The target was LsrG, a bacterial protein that modifies the quorum-sensing signal autoinducer-2. Its site ran along a helical stretch, through a loop and into a strand, and the binder was an antibody Fv. No binding was measured, and every structure and outcome here came from computational prediction.

Target sequence: MFVVTVYLSIDPQQVASFRKTVLKHANNSLTKEEGCRRFDVSFDPDNDTRVLIYEQYDDRAAFDVHTASDHFKWFGDTAGPWIADKQLDTWELADGSLTQ

Starting design: VH: QVQLQQSGGGLVQPGGSMKIFCAASGFTFKDYWMDWVRQSPEKGLEWVAEIEPYVLDYETYYAESVKGRFTITRDDSKSRMSLQMNSLRAEDTGIYYCSGANYEEIYWGQGTTVTVSS VL: DIQLTQTPLSLPVSLGDQASISCRSSQSLPKGHIRGSLHWYLQKPGQSPKLLIYKVSNRESGVPDRFSGSGSGTDFTLKISSVEAEDLGVYFCSQARDRLTFGGGTKLEIK

Numbering runs sequentially along each chain, not by an antibody scheme. Binder residues are marked VH or VL, and all others belong to the target.

At the start, VH addressed the helix. VH W33 lay against N27, VH L56 covered L23, K24 and N27, and VH D57 formed a salt bridge with K20. VH Y103 hydrogen-bonded to N27 and rested on L30 and T31. In CDR-L1, VL P30 lay along K32 to E34, VL K31 made a backbone hydrogen bond with E34, VL H33 touched L30 and bonded to the C36 backbone, and VL R35 met T31. From CDR-L3, VL R97 leaned on K32 and VL D98 paired with its charge. This design was the first running best.

The first design combined VH K30R and VH E104N, and its predicted binding was judged about equivalent to the running best. Neither position, in CDR-H1 and CDR-H3 respectively, held a steady target contact before or after. Exchanging one positive side chain for another and removing a negative charge apparently mattered little away from the interface. Neither replacement was kept.

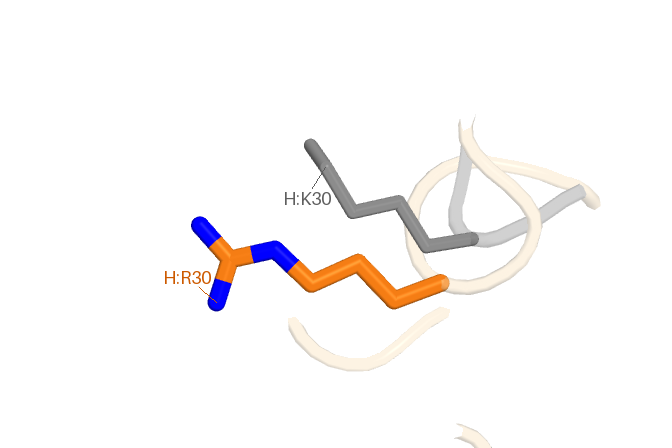
VH K30R is shown with the old side chain in gray and the new in orange, with no target residue (blue in these close-ups) near enough to be drawn. Each close-up shows one of several predicted models, with close polar atoms joined by dashes; the text follows the consensus of the predictions, so the two can differ.

With VH K30R and VL H33R, the model had the Fv binding the target far better. VH R30 again made no steady contact. VL R33 kept the histidine's packing on L30 and its bond to the C36 backbone, and added hydrogen bonds to the backbones of L30 and R37. Arginine is long and ends in a group that can donate to several carbonyls at once, which suggested that it supplied most of the gain. Elsewhere, VH V55 met L23, VH Y103 and VL R35 lost contact with T31, and the charge of VL R97 drew near that of K32. Both replacements entered the running best.

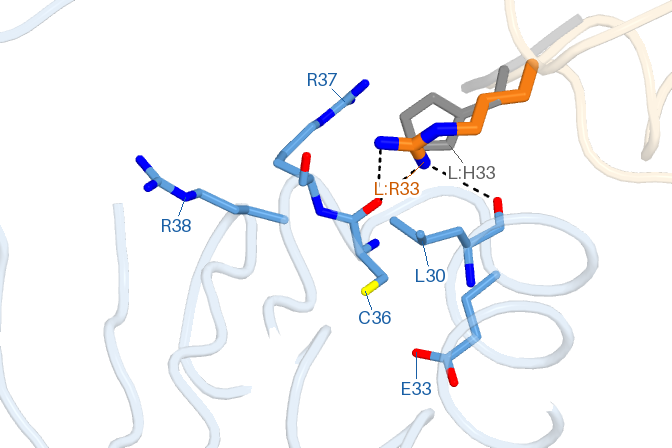
VL H33R is shown with target L30, E33, C36, R37 and R38.

VH D57G with VL G32I was likely an improvement in predicted binding. VH D57, in CDR-H2, no longer had a steady contact by this stage, and glycine made none either. VL G32 had only grazed E34, whereas isoleucine packed against both E34 and R37. Charged residues have nonpolar stems, and a branched hydrocarbon can plausibly settle against them. VH E52 also gained a salt bridge with K24. The credit could not be divided, and both replacements were carried into the running best.

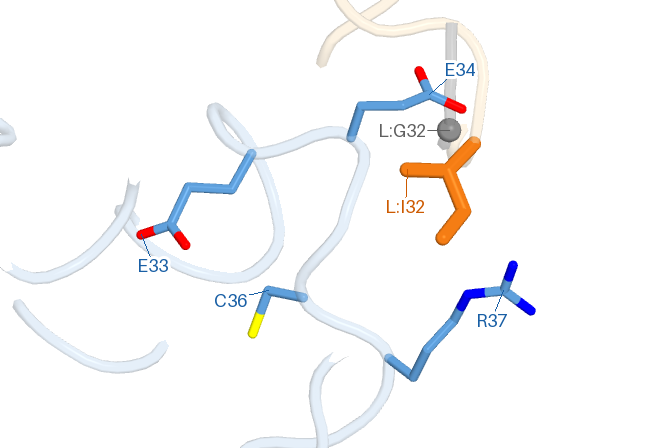
VL G32I is shown with target E33, E34, C36 and R37.

The pair VL R35E and VL G36A was classed as strongly affinity-reducing in the prediction. In the running best, VL R35 was again resting on T31, which VL G36 just brushed. The variant could not be placed on the target with confidence, so its contacts were unknown. Reversing a charge may have disturbed CDR-L1, or alanine may have lacked the room or backbone freedom available to glycine. The pair was dropped.

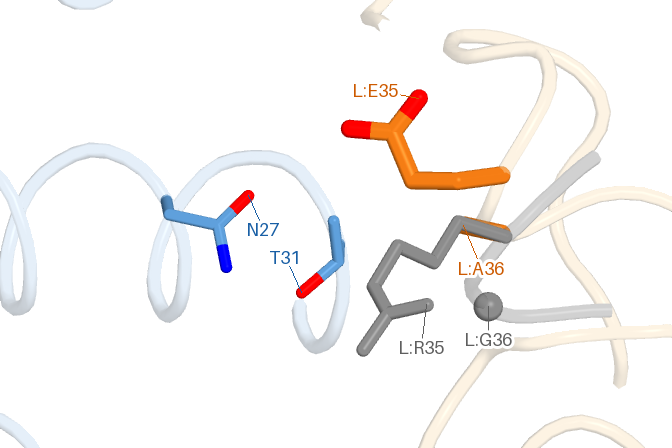
VL R35E and VL G36A are shown with target N27 and T31.

For VH L56N with VL R33P, the predicted call was much reduced binding. VH L56 had covered L23 and N27, while VL R33 had tied down the backbones of L30, C36 and R37. No reliable binding geometry emerged. Asparagine offers less nonpolar surface than leucine, and proline donates no hydrogen bonds and constrains its loop, so either could have been responsible. The running best stood.

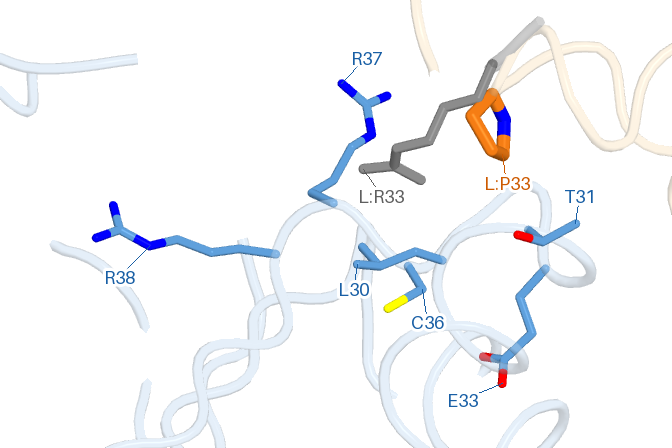
VL R33P, laid onto the earlier design's pose, is shown with target L30, T31, E33, C36, R37 and R38.

The VH Y103F and VL R35L variant was compared with the running best, and its computed binding was judged far worse. Phenylalanine packed on N27, L30 and T31, but without tyrosine's hydroxyl it lost the hydrogen bond to N27. VL L35 rested on T31 as arginine had. Packing thus survived, and the like-charge approach of VL R97 to K32 even disappeared. The lost hydrogen bond was a plausible cost, though the loss of arginine could also have mattered. Neither change was retained.

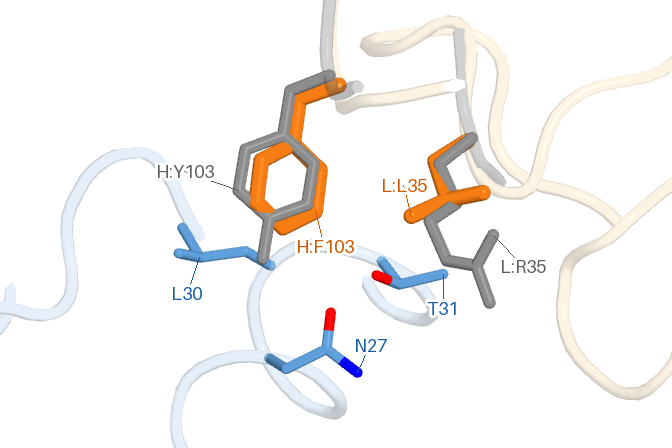
VH Y103F and VL R35L are shown with target N27, L30 and T31.

Given VH L56D and VL G36A, the Fv was expected to bind far worse. The model found no convincing arrangement for the complex. Aspartate put a charge where leucine had lain against nonpolar L23 and against N27, and shedding water from a carboxylate is costly. However, the alanine that replaced the glycine beside T31 had already appeared in another design that could not be placed, so aspartate could not take the blame alone. The design was set aside.

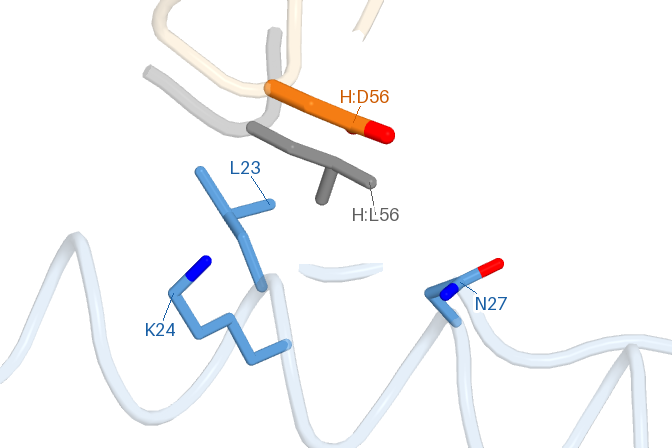
VH L56D, laid onto the earlier design's pose, is shown with target L23, K24 and N27.

VL R33M with VL G36S was likely a large setback for predicted affinity. Here too the binding geometry was uncertain. Methionine has much of arginine's reach and might still cover L30, but it cannot donate hydrogen bonds to the target backbone. Serine, like alanine, added a side chain at the glycine near T31. The running best was unchanged.

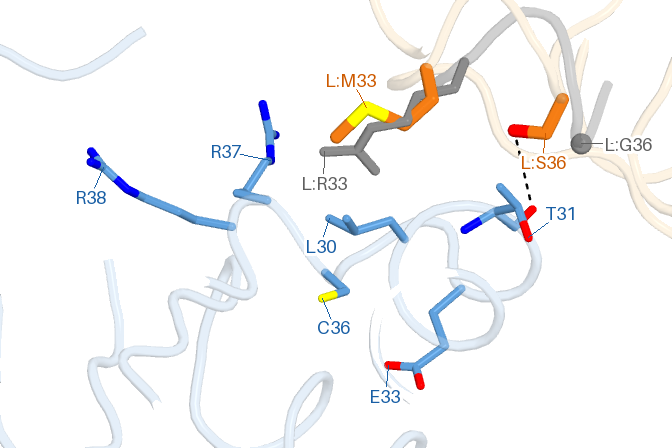
VL R33M and VL G36S are shown with target L30, T31, E33, C36, R37 and R38.

The prediction classed VL I32V with VL R97G as affinity-reducing. Valine, one carbon smaller than isoleucine, kept E34 but no longer reached R37. Glycine removed the like-charge approach of VL R97 to K32, but also its packing there. New contacts appeared, including a hydrogen bond from VH Y61 to K24 and packing of VH Y103 on T31 and VL P30 on E33. They apparently did not make up for the two shortened side chains, and the pair was discarded.

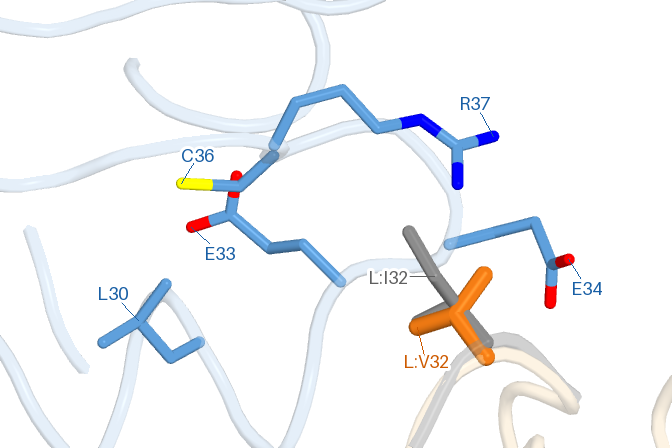
VL I32V is shown with target L30, E33, E34, C36 and R37.

For VL G36N with VL R97Q, the predicted call was sharply reduced binding. The Fv had no dependable placement on the target. Glutamine might have been expected to ease repulsion with K32 while keeping some packing, but any such benefit was hidden. Asparagine once more displaced the glycine next to T31, adding to the suspicion that this position tolerated little. Neither replacement went forward.

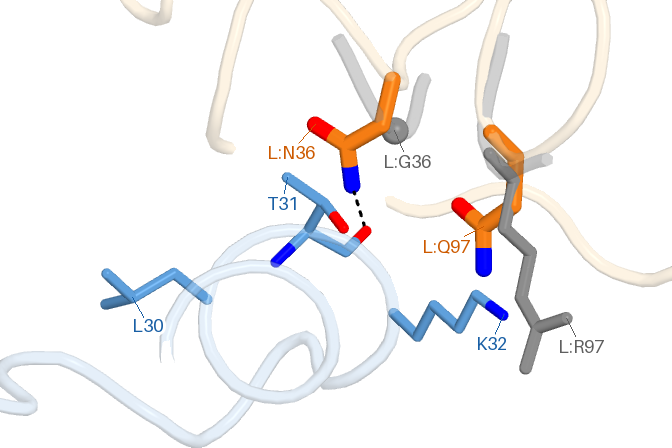
VL R97Q and VL G36N are shown with target L30, T31 and K32.

Set against the running best, the VH V55I and VL R33H variant was judged far worse in modelled binding. Isoleucine turned a glancing contact with L23 into proper packing. The restored histidine still touched L30 but made none of arginine's backbone hydrogen bonds, and the bond between VL K31 and E34 went too. Added packing elsewhere, on T31, E33 and G35, did not rescue the design. This mirrored the earlier gain on introducing VL R33 and supported the inference that its hydrogen bonds anchored the loop. The running best was kept.

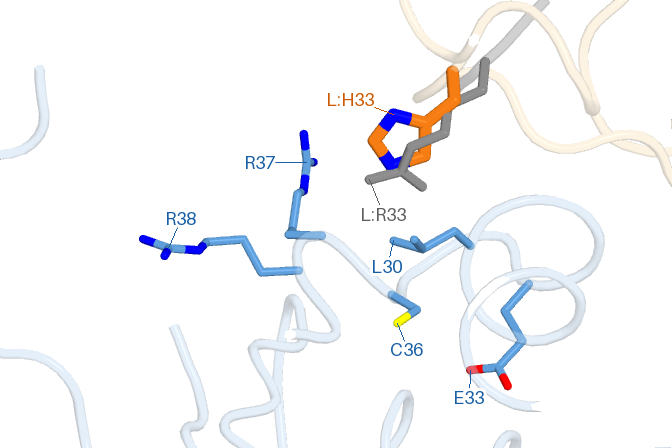
VL R33H is shown with target L30, E33, C36, R37 and R38.

With VH E52D and VL R33G, the Fv was predicted to bind the target far worse. No trustworthy complex was obtained. Aspartate kept the charge of VH E52 but had less reach toward K24, its salt-bridge partner. Glycine removed the whole side chain that had bonded to L30, C36 and R37, probably the greater loss. Both were left behind.

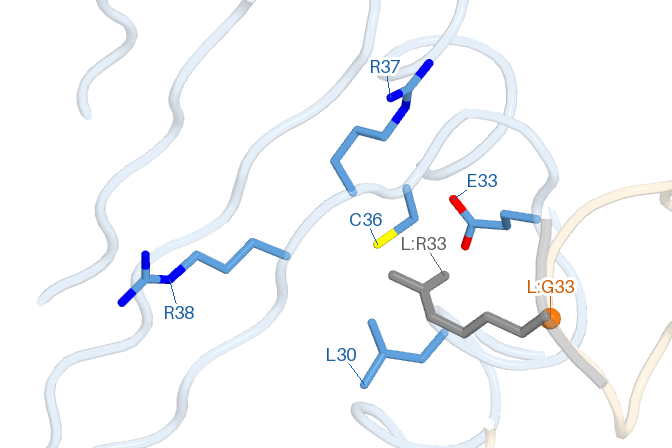
VL R33G, laid onto the earlier design's pose, is shown with target L30, E33, C36, R37 and R38.

VH Y103H with VL I32K was likely a major setback, by the model's estimate. Histidine preserved the hydrogen bond to N27 and the packing on L30, and also touched T31. Lysine bonded to the E34 backbone and lay along E34, G35 and C36, but it brought a positive charge close to R37, where isoleucine had packed. That repulsion may have outweighed the new contacts, or histidine may have been a poor substitute for tyrosine despite its bond. The pair was not adopted.

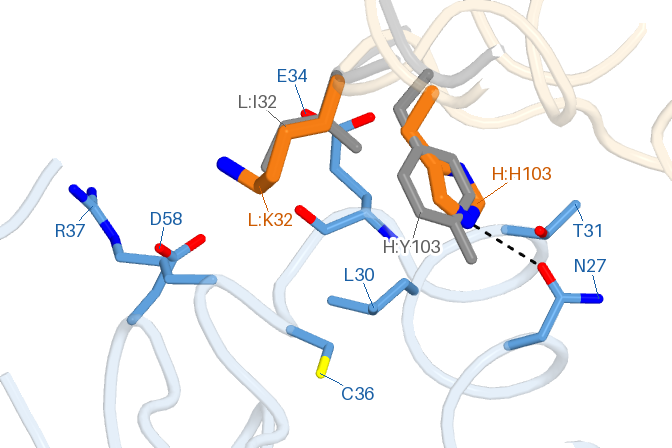
VL I32K and VH Y103H are shown with target N27, L30, T31, E34, C36, R37 and D58.

The combination of VL P30L and VL R97S was classed as strongly reducing predicted affinity. Leucine kept proline's contacts with K32 and E34 and added E33, yet the neighboring VL K31 lost its backbone bond to E34. Proline's rigid ring may have held the loop in shape for that bond. Serine only skimmed T31 and K32, giving up arginine's packing along with its charge. The running best remained.

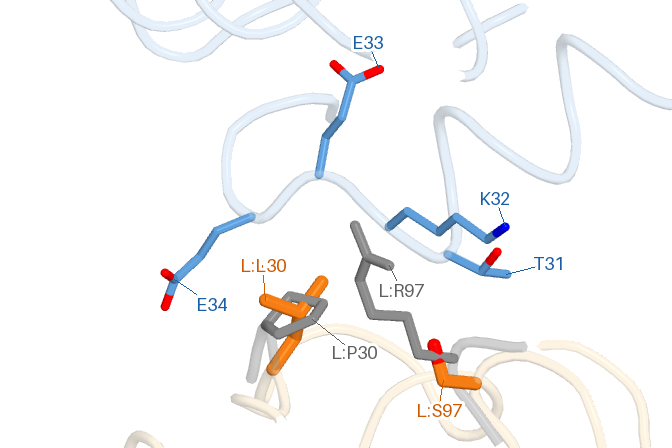
VL P30L and VL R97S are shown with target T31, K32, E33 and E34.

For VH E52W with VL P30H, the predicted call was greatly reduced binding. Tryptophan lost the salt bridge to K24 and found no steady contact. Histidine bonded to the backbones of L30 and T31 and still touched E34, but left K32, while VH Y103 gained T31. VL K31 again lost its bond to E34, and VL R33 lost its bond to R37, consistent with a loop that had shifted without its proline. Neither replacement was kept.

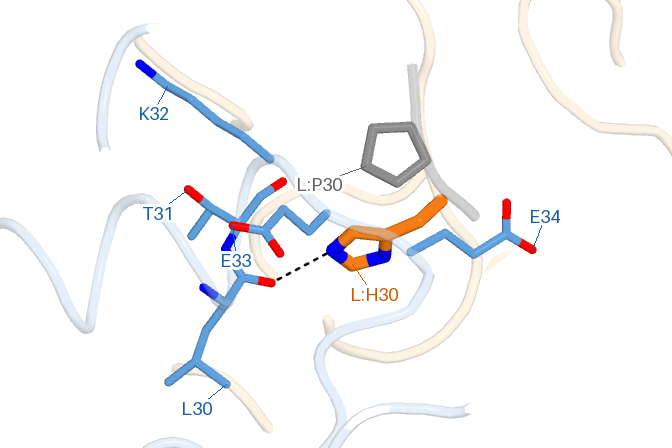
VL P30H is shown with target L30, T31, K32, E33 and E34.

The best design overall came from the third round and carried VH K30R, VH D57G, VL G32I and VL H33R. Its predicted binding was far better than that of the start, and its interface was modelled with confidence.

Final design: VH: QVQLQQSGGGLVQPGGSMKIFCAASGFTFRDYWMDWVRQSPEKGLEWVAEIEPYVLGYETYYAESVKGRFTITRDDSKSRMSLQMNSLRAEDTGIYYCSGANYEEIYWGQGTTVTVSS VL: DIQLTQTPLSLPVSLGDQASISCRSSQSLPKIRIRGSLHWYLQKPGQSPKLLIYKVSNRESGVPDRFSGSGSGTDFTLKISSVEAEDLGVYFCSQARDRLTFGGGTKLEIK

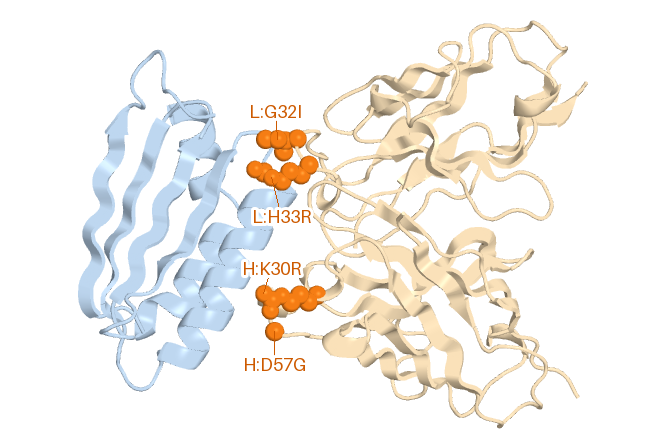
The whole final complex is shown with the target in pale blue, the binder in pale orange and the side chains that differ from the start as orange spheres.

Above all, the predictions favored arginine at VL 33, a long hydrogen-bond donor that reached the backbones of target L30, C36 and R37. Around it they favored isoleucine at VL 32 against E34 and R37, proline at VL 30 with the VL K31 bond to E34 intact, arginine at VL 35 on T31, and glycine at VL 36. Along the helix, the favored design placed VH L56 on L23 and N27, VH W33 and the hydrogen-bonding VH Y103 at N27, and the acidic VH E52 and VH E59 opposite K24, with the latter also reaching K20. VL R97 stayed against K32 despite their like charges.

The predictions disfavored designs that replaced VL R33, VL P30 or VL G36, made VH 56 polar, shortened VL 97 or put a positive charge at VL 32 beside R37. Because replacements came in pairs, these preferences remained inferences, but extra packing repeatedly failed to compensate in designs that had lost hydrogen bonds to the target.